# A minibinder against methylated-DNA–protein-cysteine methyltransferase

The starting design is a 70-residue helical minibinder that rests its second and third helices, and the loop between them, against a DNA repair enzyme from Pseudomonadota, methylated-DNA–protein-cysteine methyltransferase. Every structure and binding effect described here is computed, not measured.

Target: MKLYIEWIESPLGTLLAAATPEALHLLEFIDDEDMRNARLGALRIRYPELQVAAEAGRSGYEPLAQLRLQLAEYFRGERRAFDLPLAYPGTAFQEKVWKLLLQIPYGETWSYRELAARAGNDKAGRAVGTANGMNPISIVIPCHRVINANGALGGYGGGLWRKRLLLDLERRQGRMEFERRVNGAG

Starting design: MSERDRRVAAAIEYVDNNPDEFDPSELLIHAPIRYYAETKPSGTTDISESTIDSFLDRLERAIEEKKRRR

The binder's Pro32, Tyr35, Ile47, Thr51 and Phe55 gather around target Trp161, while binder Leu28 and Ile29 lie against target Pro11. Binder Asp46 and Arg58 form hydrogen bonds to the target's backbone. Each design mutates the current lead, the best binder so far, and is compared with it.

## Around target Trp161 and Pro11

Does I47L affect how the binder binds the target?

Result: It seems to, as predicted binding weakens. Both side chains touch target Trp161 from the binder's loop, so the contacts alone do not explain the loss. Isoleucine branches closer to the backbone, a shape that may fit better here.

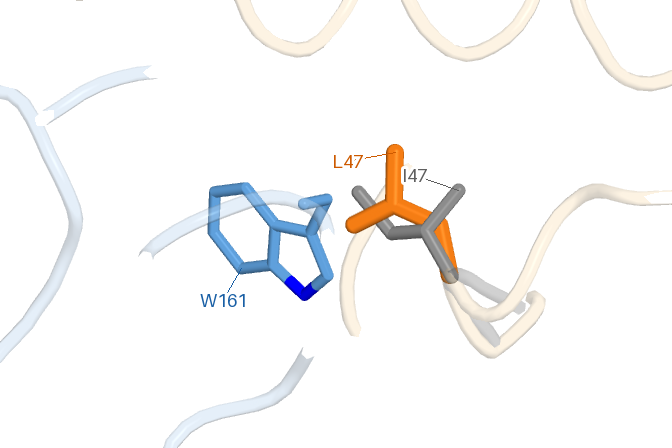
I47L beside target Trp161, with the old binder laid onto the new pose, the old side chain gray, the new one orange and the target blue. Only one of the repeated predictions is pictured each time, with dashes for its possible hydrogen bonds; the description keeps to bonds found in a majority of the models.

Is F55W bad news for binding?

Result: Yes, modelled binding suffers. Phe55, on the binder's third helix, sits against target Leu12 and Trp161, and the variant cannot be placed reliably. Tryptophan's larger ring may crowd that space.

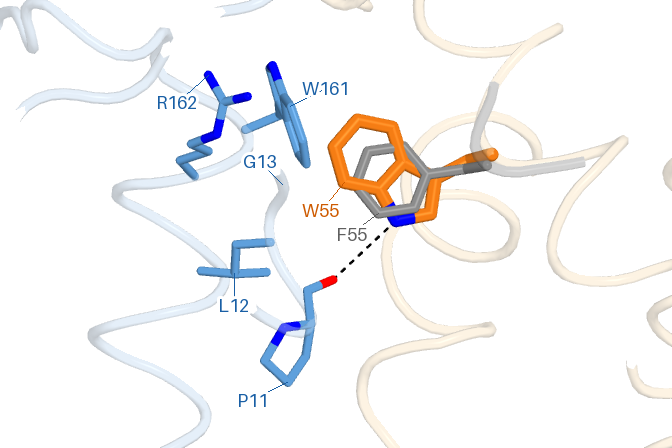
F55W with target Pro11, Leu12, Gly13, Trp161 and Arg162.

Is the L28W+A31I variant a stronger binder?

Result: No, it is predicted to be weaker. On the binder's second helix, Leu28 meets target Pro11 and Phe75, and Ala31 meets target Leu165. Enlarging both leaves the binding arrangement uncertain. Crowding is plausible, but neither mutation can be singled out.

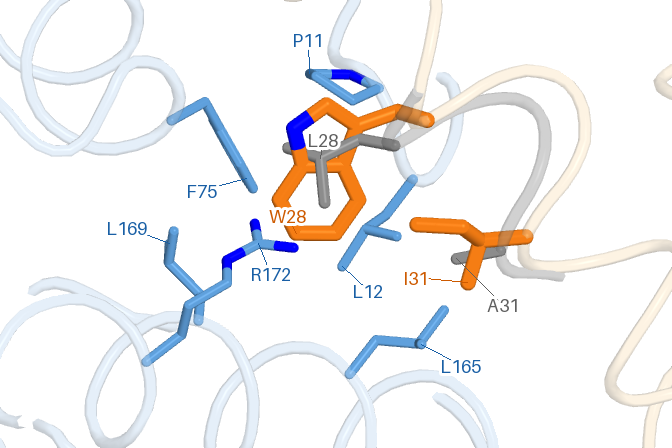
L28W+A31I near target Pro11, Phe75 and Leu165.

Does I47S+R58N make a difference to binding?

Result: Apparently so, since computed binding falls. In the current lead, Ile47 covers target Trp161 and Arg58 hydrogen-bonds to the backbone of target Ser10. No dependable structure emerges for the variant. Serine may offer too little nonpolar surface, asparagine too little reach, or both.

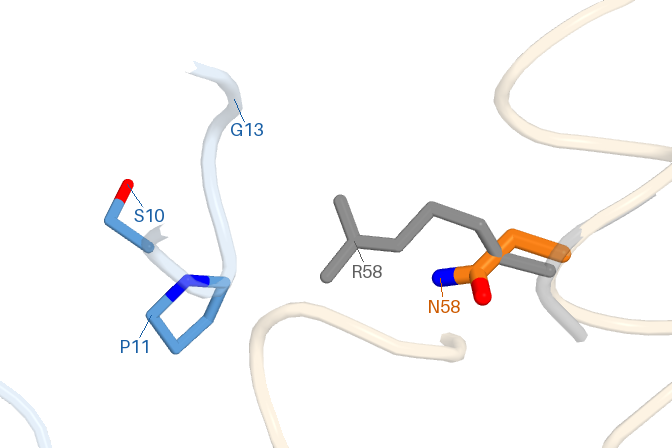
R58N near target Ser10, Pro11 and Gly13, with the variant laid onto the earlier design's pose.

Does D46N+T51E spell trouble for binding?

Result: Yes, predicted binding drops sharply. The binder's loop residue Asp46 hydrogen-bonds to the backbone of target Leu160 and Trp161, and its third-helix Thr51 touches that tryptophan. How the variant sits is unclear. Removing the loop's charge could weaken those bonds, while a new charge beside the ring could be costly to bury.

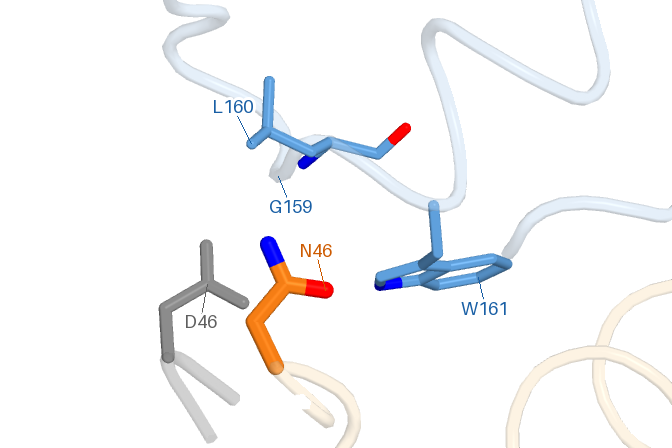
D46N with target Gly159, Leu160 and Trp161.

## The face toward target Trp161 and Leu165

Does V8I+A31E make a stronger binder?

Result: No, it is expected to bind about as well, and the mutations are not kept. Position 8, on the binder's first helix, has no lasting target contact with either side chain. Binder Glu31 touches target Leu165 as alanine does, suggesting that a flexible side chain can be accommodated.

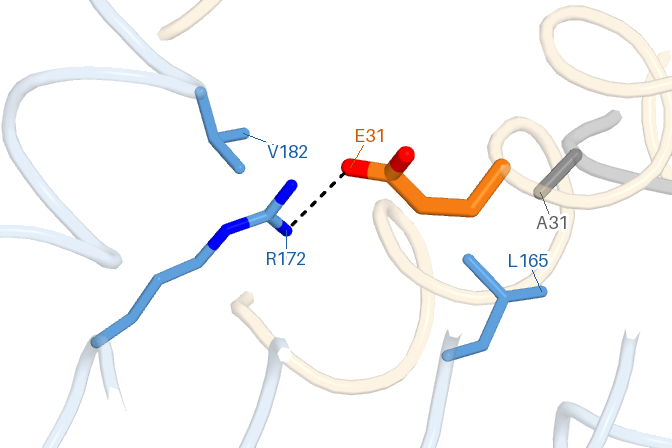
A31E with target Leu165, Arg172 and Val182.

Does P32M change how well the binder holds the target?

Result: It seems to, with weaker binding predicted. Pro32, on the binder's second helix, nestles against target Trp161 and Leu165. With methionine the binder finds no convincing placement, perhaps because so close an approach leaves little room for a long side chain.

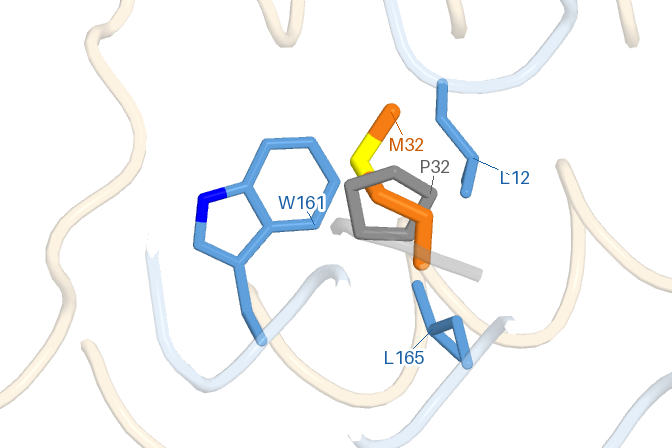
P32M with target Leu12, Trp161 and Leu165.

Is I47F bad news for binding?

Result: Yes, computed binding suffers badly. Binder Ile47 rests on target Trp161, whereas the variant's position is unresolved. Aromatic rings often pair well, but here phenylalanine may be too bulky or the wrong shape.

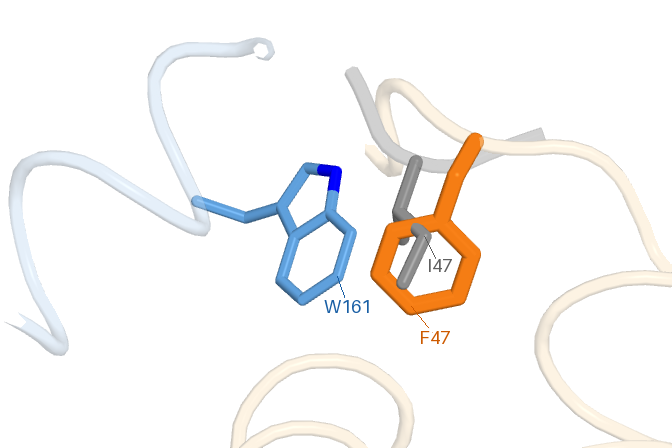
I47F beside target Trp161.

Is the Y35H+R58Y variant a stronger binder?

Result: No, it is predicted to be far weaker. Tyr35, on the binder's second helix, lies against target Trp161 and Arg164, and binder Arg58 reaches the backbone of target Ser10. The variant yields no trustworthy complex, and disturbing either patch could account for the loss.

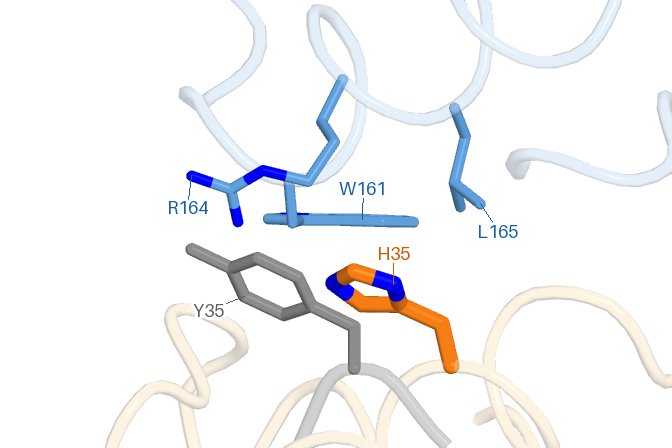
Y35H with target Trp161, Arg164 and Leu165.

Does Y35G affect binding?

Result: It appears to, as modelled binding weakens greatly. Glycine has no side chain to replace the tyrosine's contact with target Trp161 and Arg164, and the binder's placement becomes uncertain. Lost packing is a likely cause, and glycine may also loosen the helix.

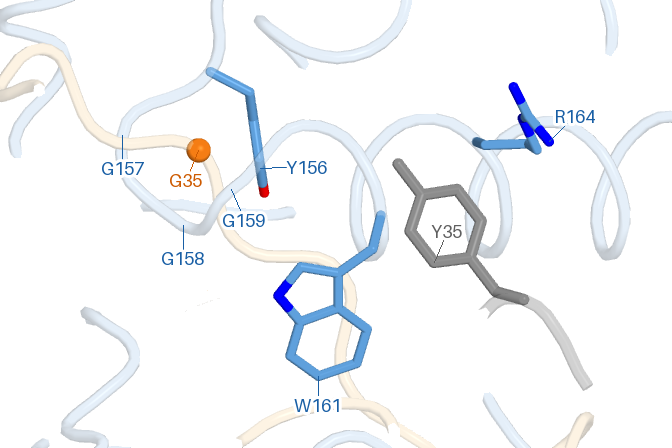
Y35G near target Tyr156, Trp161 and Arg164, with the variant laid onto the earlier design's pose.

Does A31G spell trouble for binding?

Result: No, predicted binding rises, and this design replaces the starting one as the current lead. Binder Gly31 only grazes target Leu165, where alanine makes fuller contact, but binder Phe55 now reaches target Pro11. The binder may settle differently, although the tolerance of glutamate at this position argues against simple crowding.

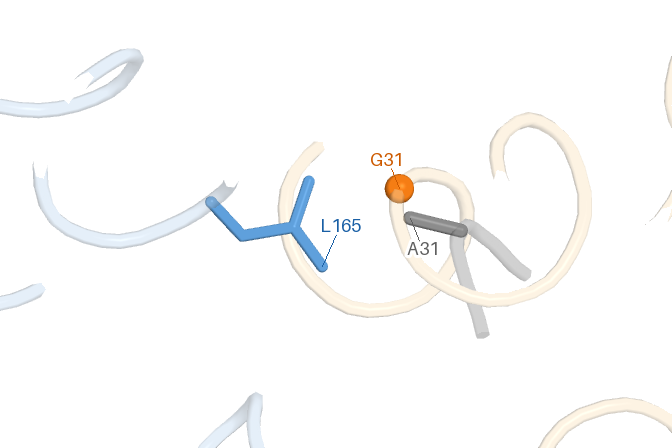
A31G beside target Leu165.

Does P32A+S54R make a stronger binder?

Result: Yes, it is computed to be stronger, and both mutations carry forward. Binder Pro32 touches target Leu12, Trp161 and Leu165, while alanine keeps only Trp161. Binder Leu28 gains contact with target Leu165, and binder Phe55 leaves target Pro11. Neither serine nor arginine at position 54, on the binder's third helix, steadily engages the target. These contacts do not reveal which mutation helps.

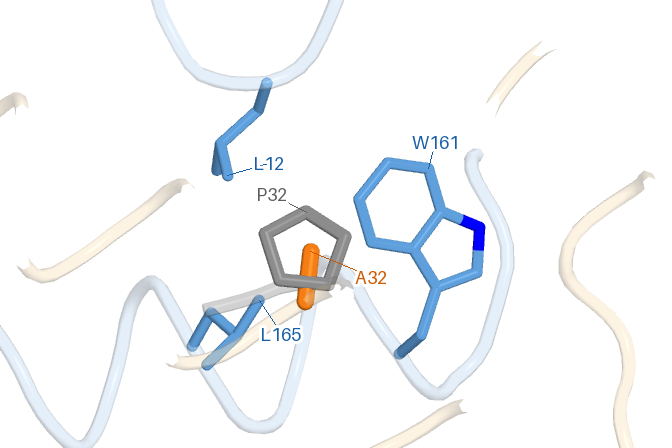
P32A with target Leu12, Trp161 and Leu165.

## The binder's loop and its flanking helices

Does D46V+F55M alter how well the binder binds?

Result: It doesn't appear to in the prediction, so the current lead stays. Binder Val46 trades aspartate's hydrogen bond to the backbone of target Leu160 for contact with Trp161. Binder Met55, also nonpolar, preserves phenylalanine's contacts with target Leu12 and Trp161. Elsewhere, binder Ser25 gains a backbone hydrogen bond with target Phe75, possibly offsetting losses that include binder Glu38's salt bridge to target Arg164.

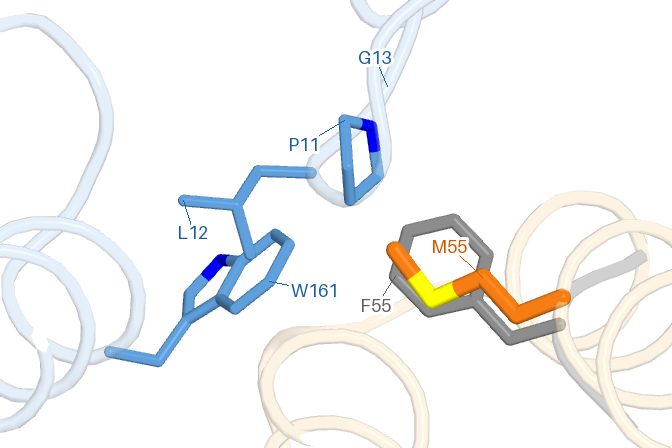
F55M with target Pro11, Leu12, Gly13 and Trp161.

Is I29F+Y35Q bad news for binding?

Result: No, the prediction is neutral, and neither mutation is kept. Binder Phe29 meets target Pro11 as isoleucine does. Binder Gln35 still lies against target Trp161 and Arg164, and adds hydrogen bonds to that arginine and the tryptophan's backbone. These may compensate for losing the tyrosine ring and the salt bridge from binder Glu38.

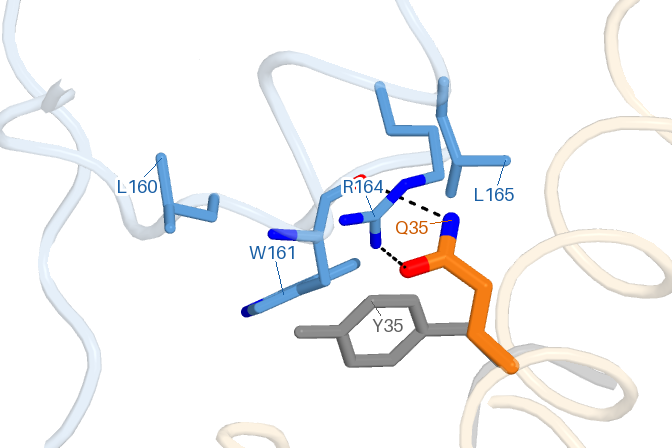
Y35Q with target Leu160, Trp161, Arg164 and Leu165.

Is the D46E+I47V variant a stronger binder?

Result: Yes, it is predicted to be stronger and becomes the current lead. Binder Glu46 retains the hydrogen bond to the backbone of target Leu160, and binder Val47, branched like isoleucine but smaller, stays on target Trp161. Binder Ser25 gains packing and a backbone hydrogen bond with target Phe75. Meanwhile, binder Tyr35 and Glu38 release target Arg164, and binder Thr51 leaves target Trp161. This suggests a favorable shift in seating, attributable only to the pair.

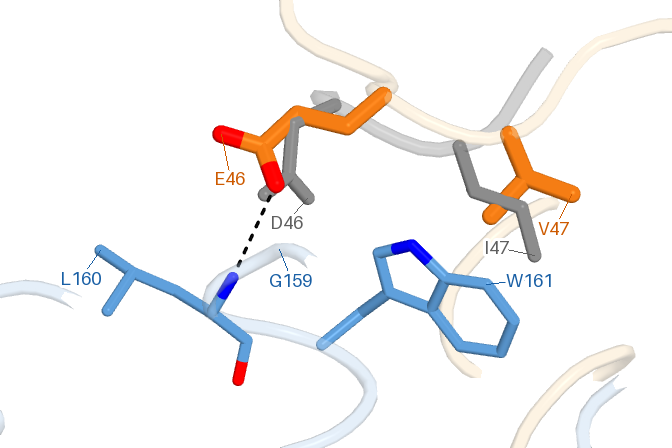
D46E+I47V with target Gly159, Leu160 and Trp161.

## The edges of the interface

Does T51N affect how the binder binds the target?

Result: It seems to, as computed binding improves, and the mutation is kept. Binder Thr51 only brushes Asp31 in a target loop, whereas asparagine hydrogen-bonds to it. Binder Arg54 also gains a hydrogen bond to target Thr14. An amide is a good donor to a carboxylate, which probably contributes to the gain.

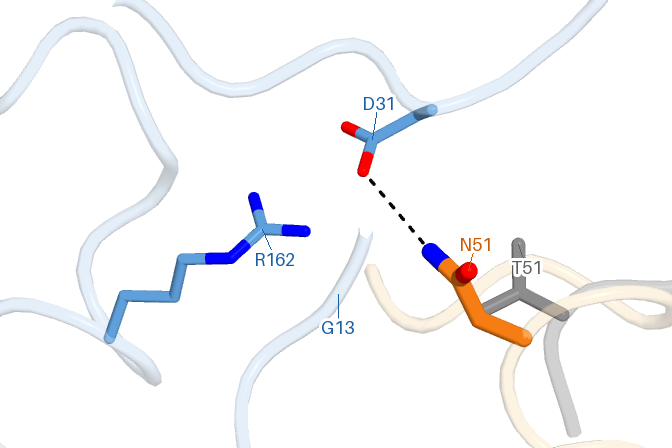
T51N with target Gly13, Asp31 and Arg162.

Does L27R spell trouble for binding?

Result: No, modelled binding is about the same, and the current lead stands. Leu27, on the binder's second helix, makes no persistent target contact. Arginine reaches target Arg172, but repulsion between the positive charges may cancel any benefit from touching it.

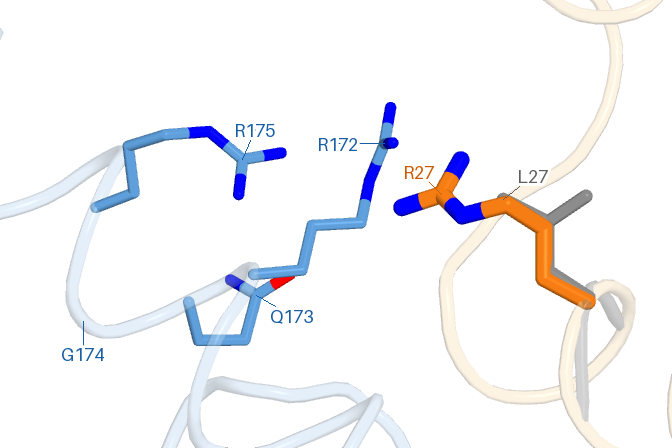
L27R with target Arg172, Gln173, Gly174 and Arg175.

Does E46D+N51I make a stronger binder?

Result: No, it is expected to be weaker and is set aside. In the current lead, Glu46 now only skims target Gly159, Leu160 and Trp161, and aspartate restores hydrogen bonds to the backbone there. Binder Ile51 touches target Asp31 and Trp161, but its side chain cannot hydrogen-bond, and binder Arg54 loses its bond to target Thr14. Those polar losses may outweigh the loop's gains.

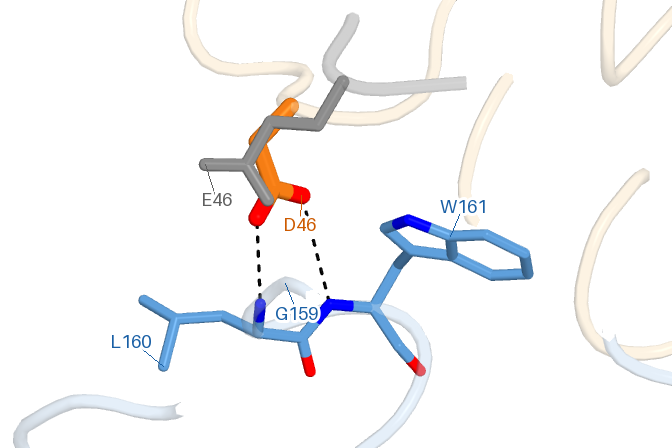
E46D with target Gly159, Leu160 and Trp161.

## The whole interface

The best design carries A31G+P32A+D46E+I47V+T51N+S54R. It is predicted to bind far better than the starting design, with a confidently modelled interface.

Final design: MSERDRRVAAAIEYVDNNPDEFDPSELLIHGAIRYYAETKPSGTTEVSESNIDRFLDRLERAIEEKKRRR

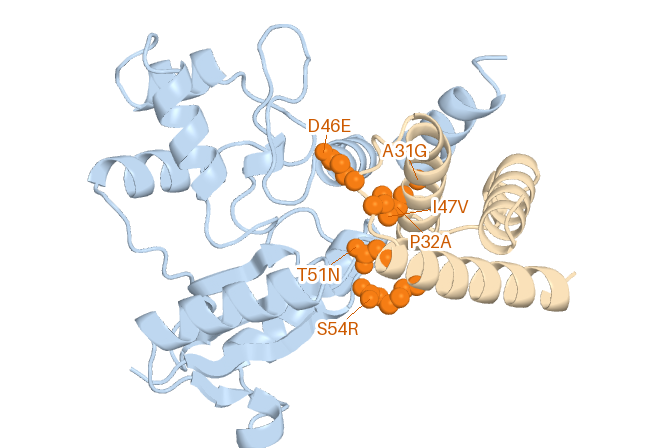
The final complex, with the target pale blue, the binder pale orange and side chains that differ from the start as orange spheres.

The predictions favor a snug, largely nonpolar surround for target Trp161, formed by binder Ala32, Tyr35, Val47 and Phe55. Within the binder, that means a compact residue at 32, valine or isoleucine at 47, and phenylalanine or possibly methionine at 55. Position 35 appears to need a side chain that reaches the tryptophan, either tyrosine or possibly glutamine. Glycine is preferred at 31, while Leu28 spans the neighboring hydrophobic patch of target Pro11, Leu12, Phe75, Leu165 and Leu169.

Around this core, the predictions favor hydrogen bonds from binder Asn51 to target Asp31, binder Arg54 to target Thr14 and binder Arg58 to the backbone of target Ser10, along with backbone pairing between binder Ser25 and target Phe75. Of these binder residues, only Asn51 is tested on its own.

The predictions argue against giving the binder leucine or phenylalanine at 47, methionine at 32, tryptophan at 55 or glycine at 35. Tryptophan at 28, glutamate or isoleucine at 51 and replacements for Arg58 also look unfavorable, though that evidence comes only from paired mutations.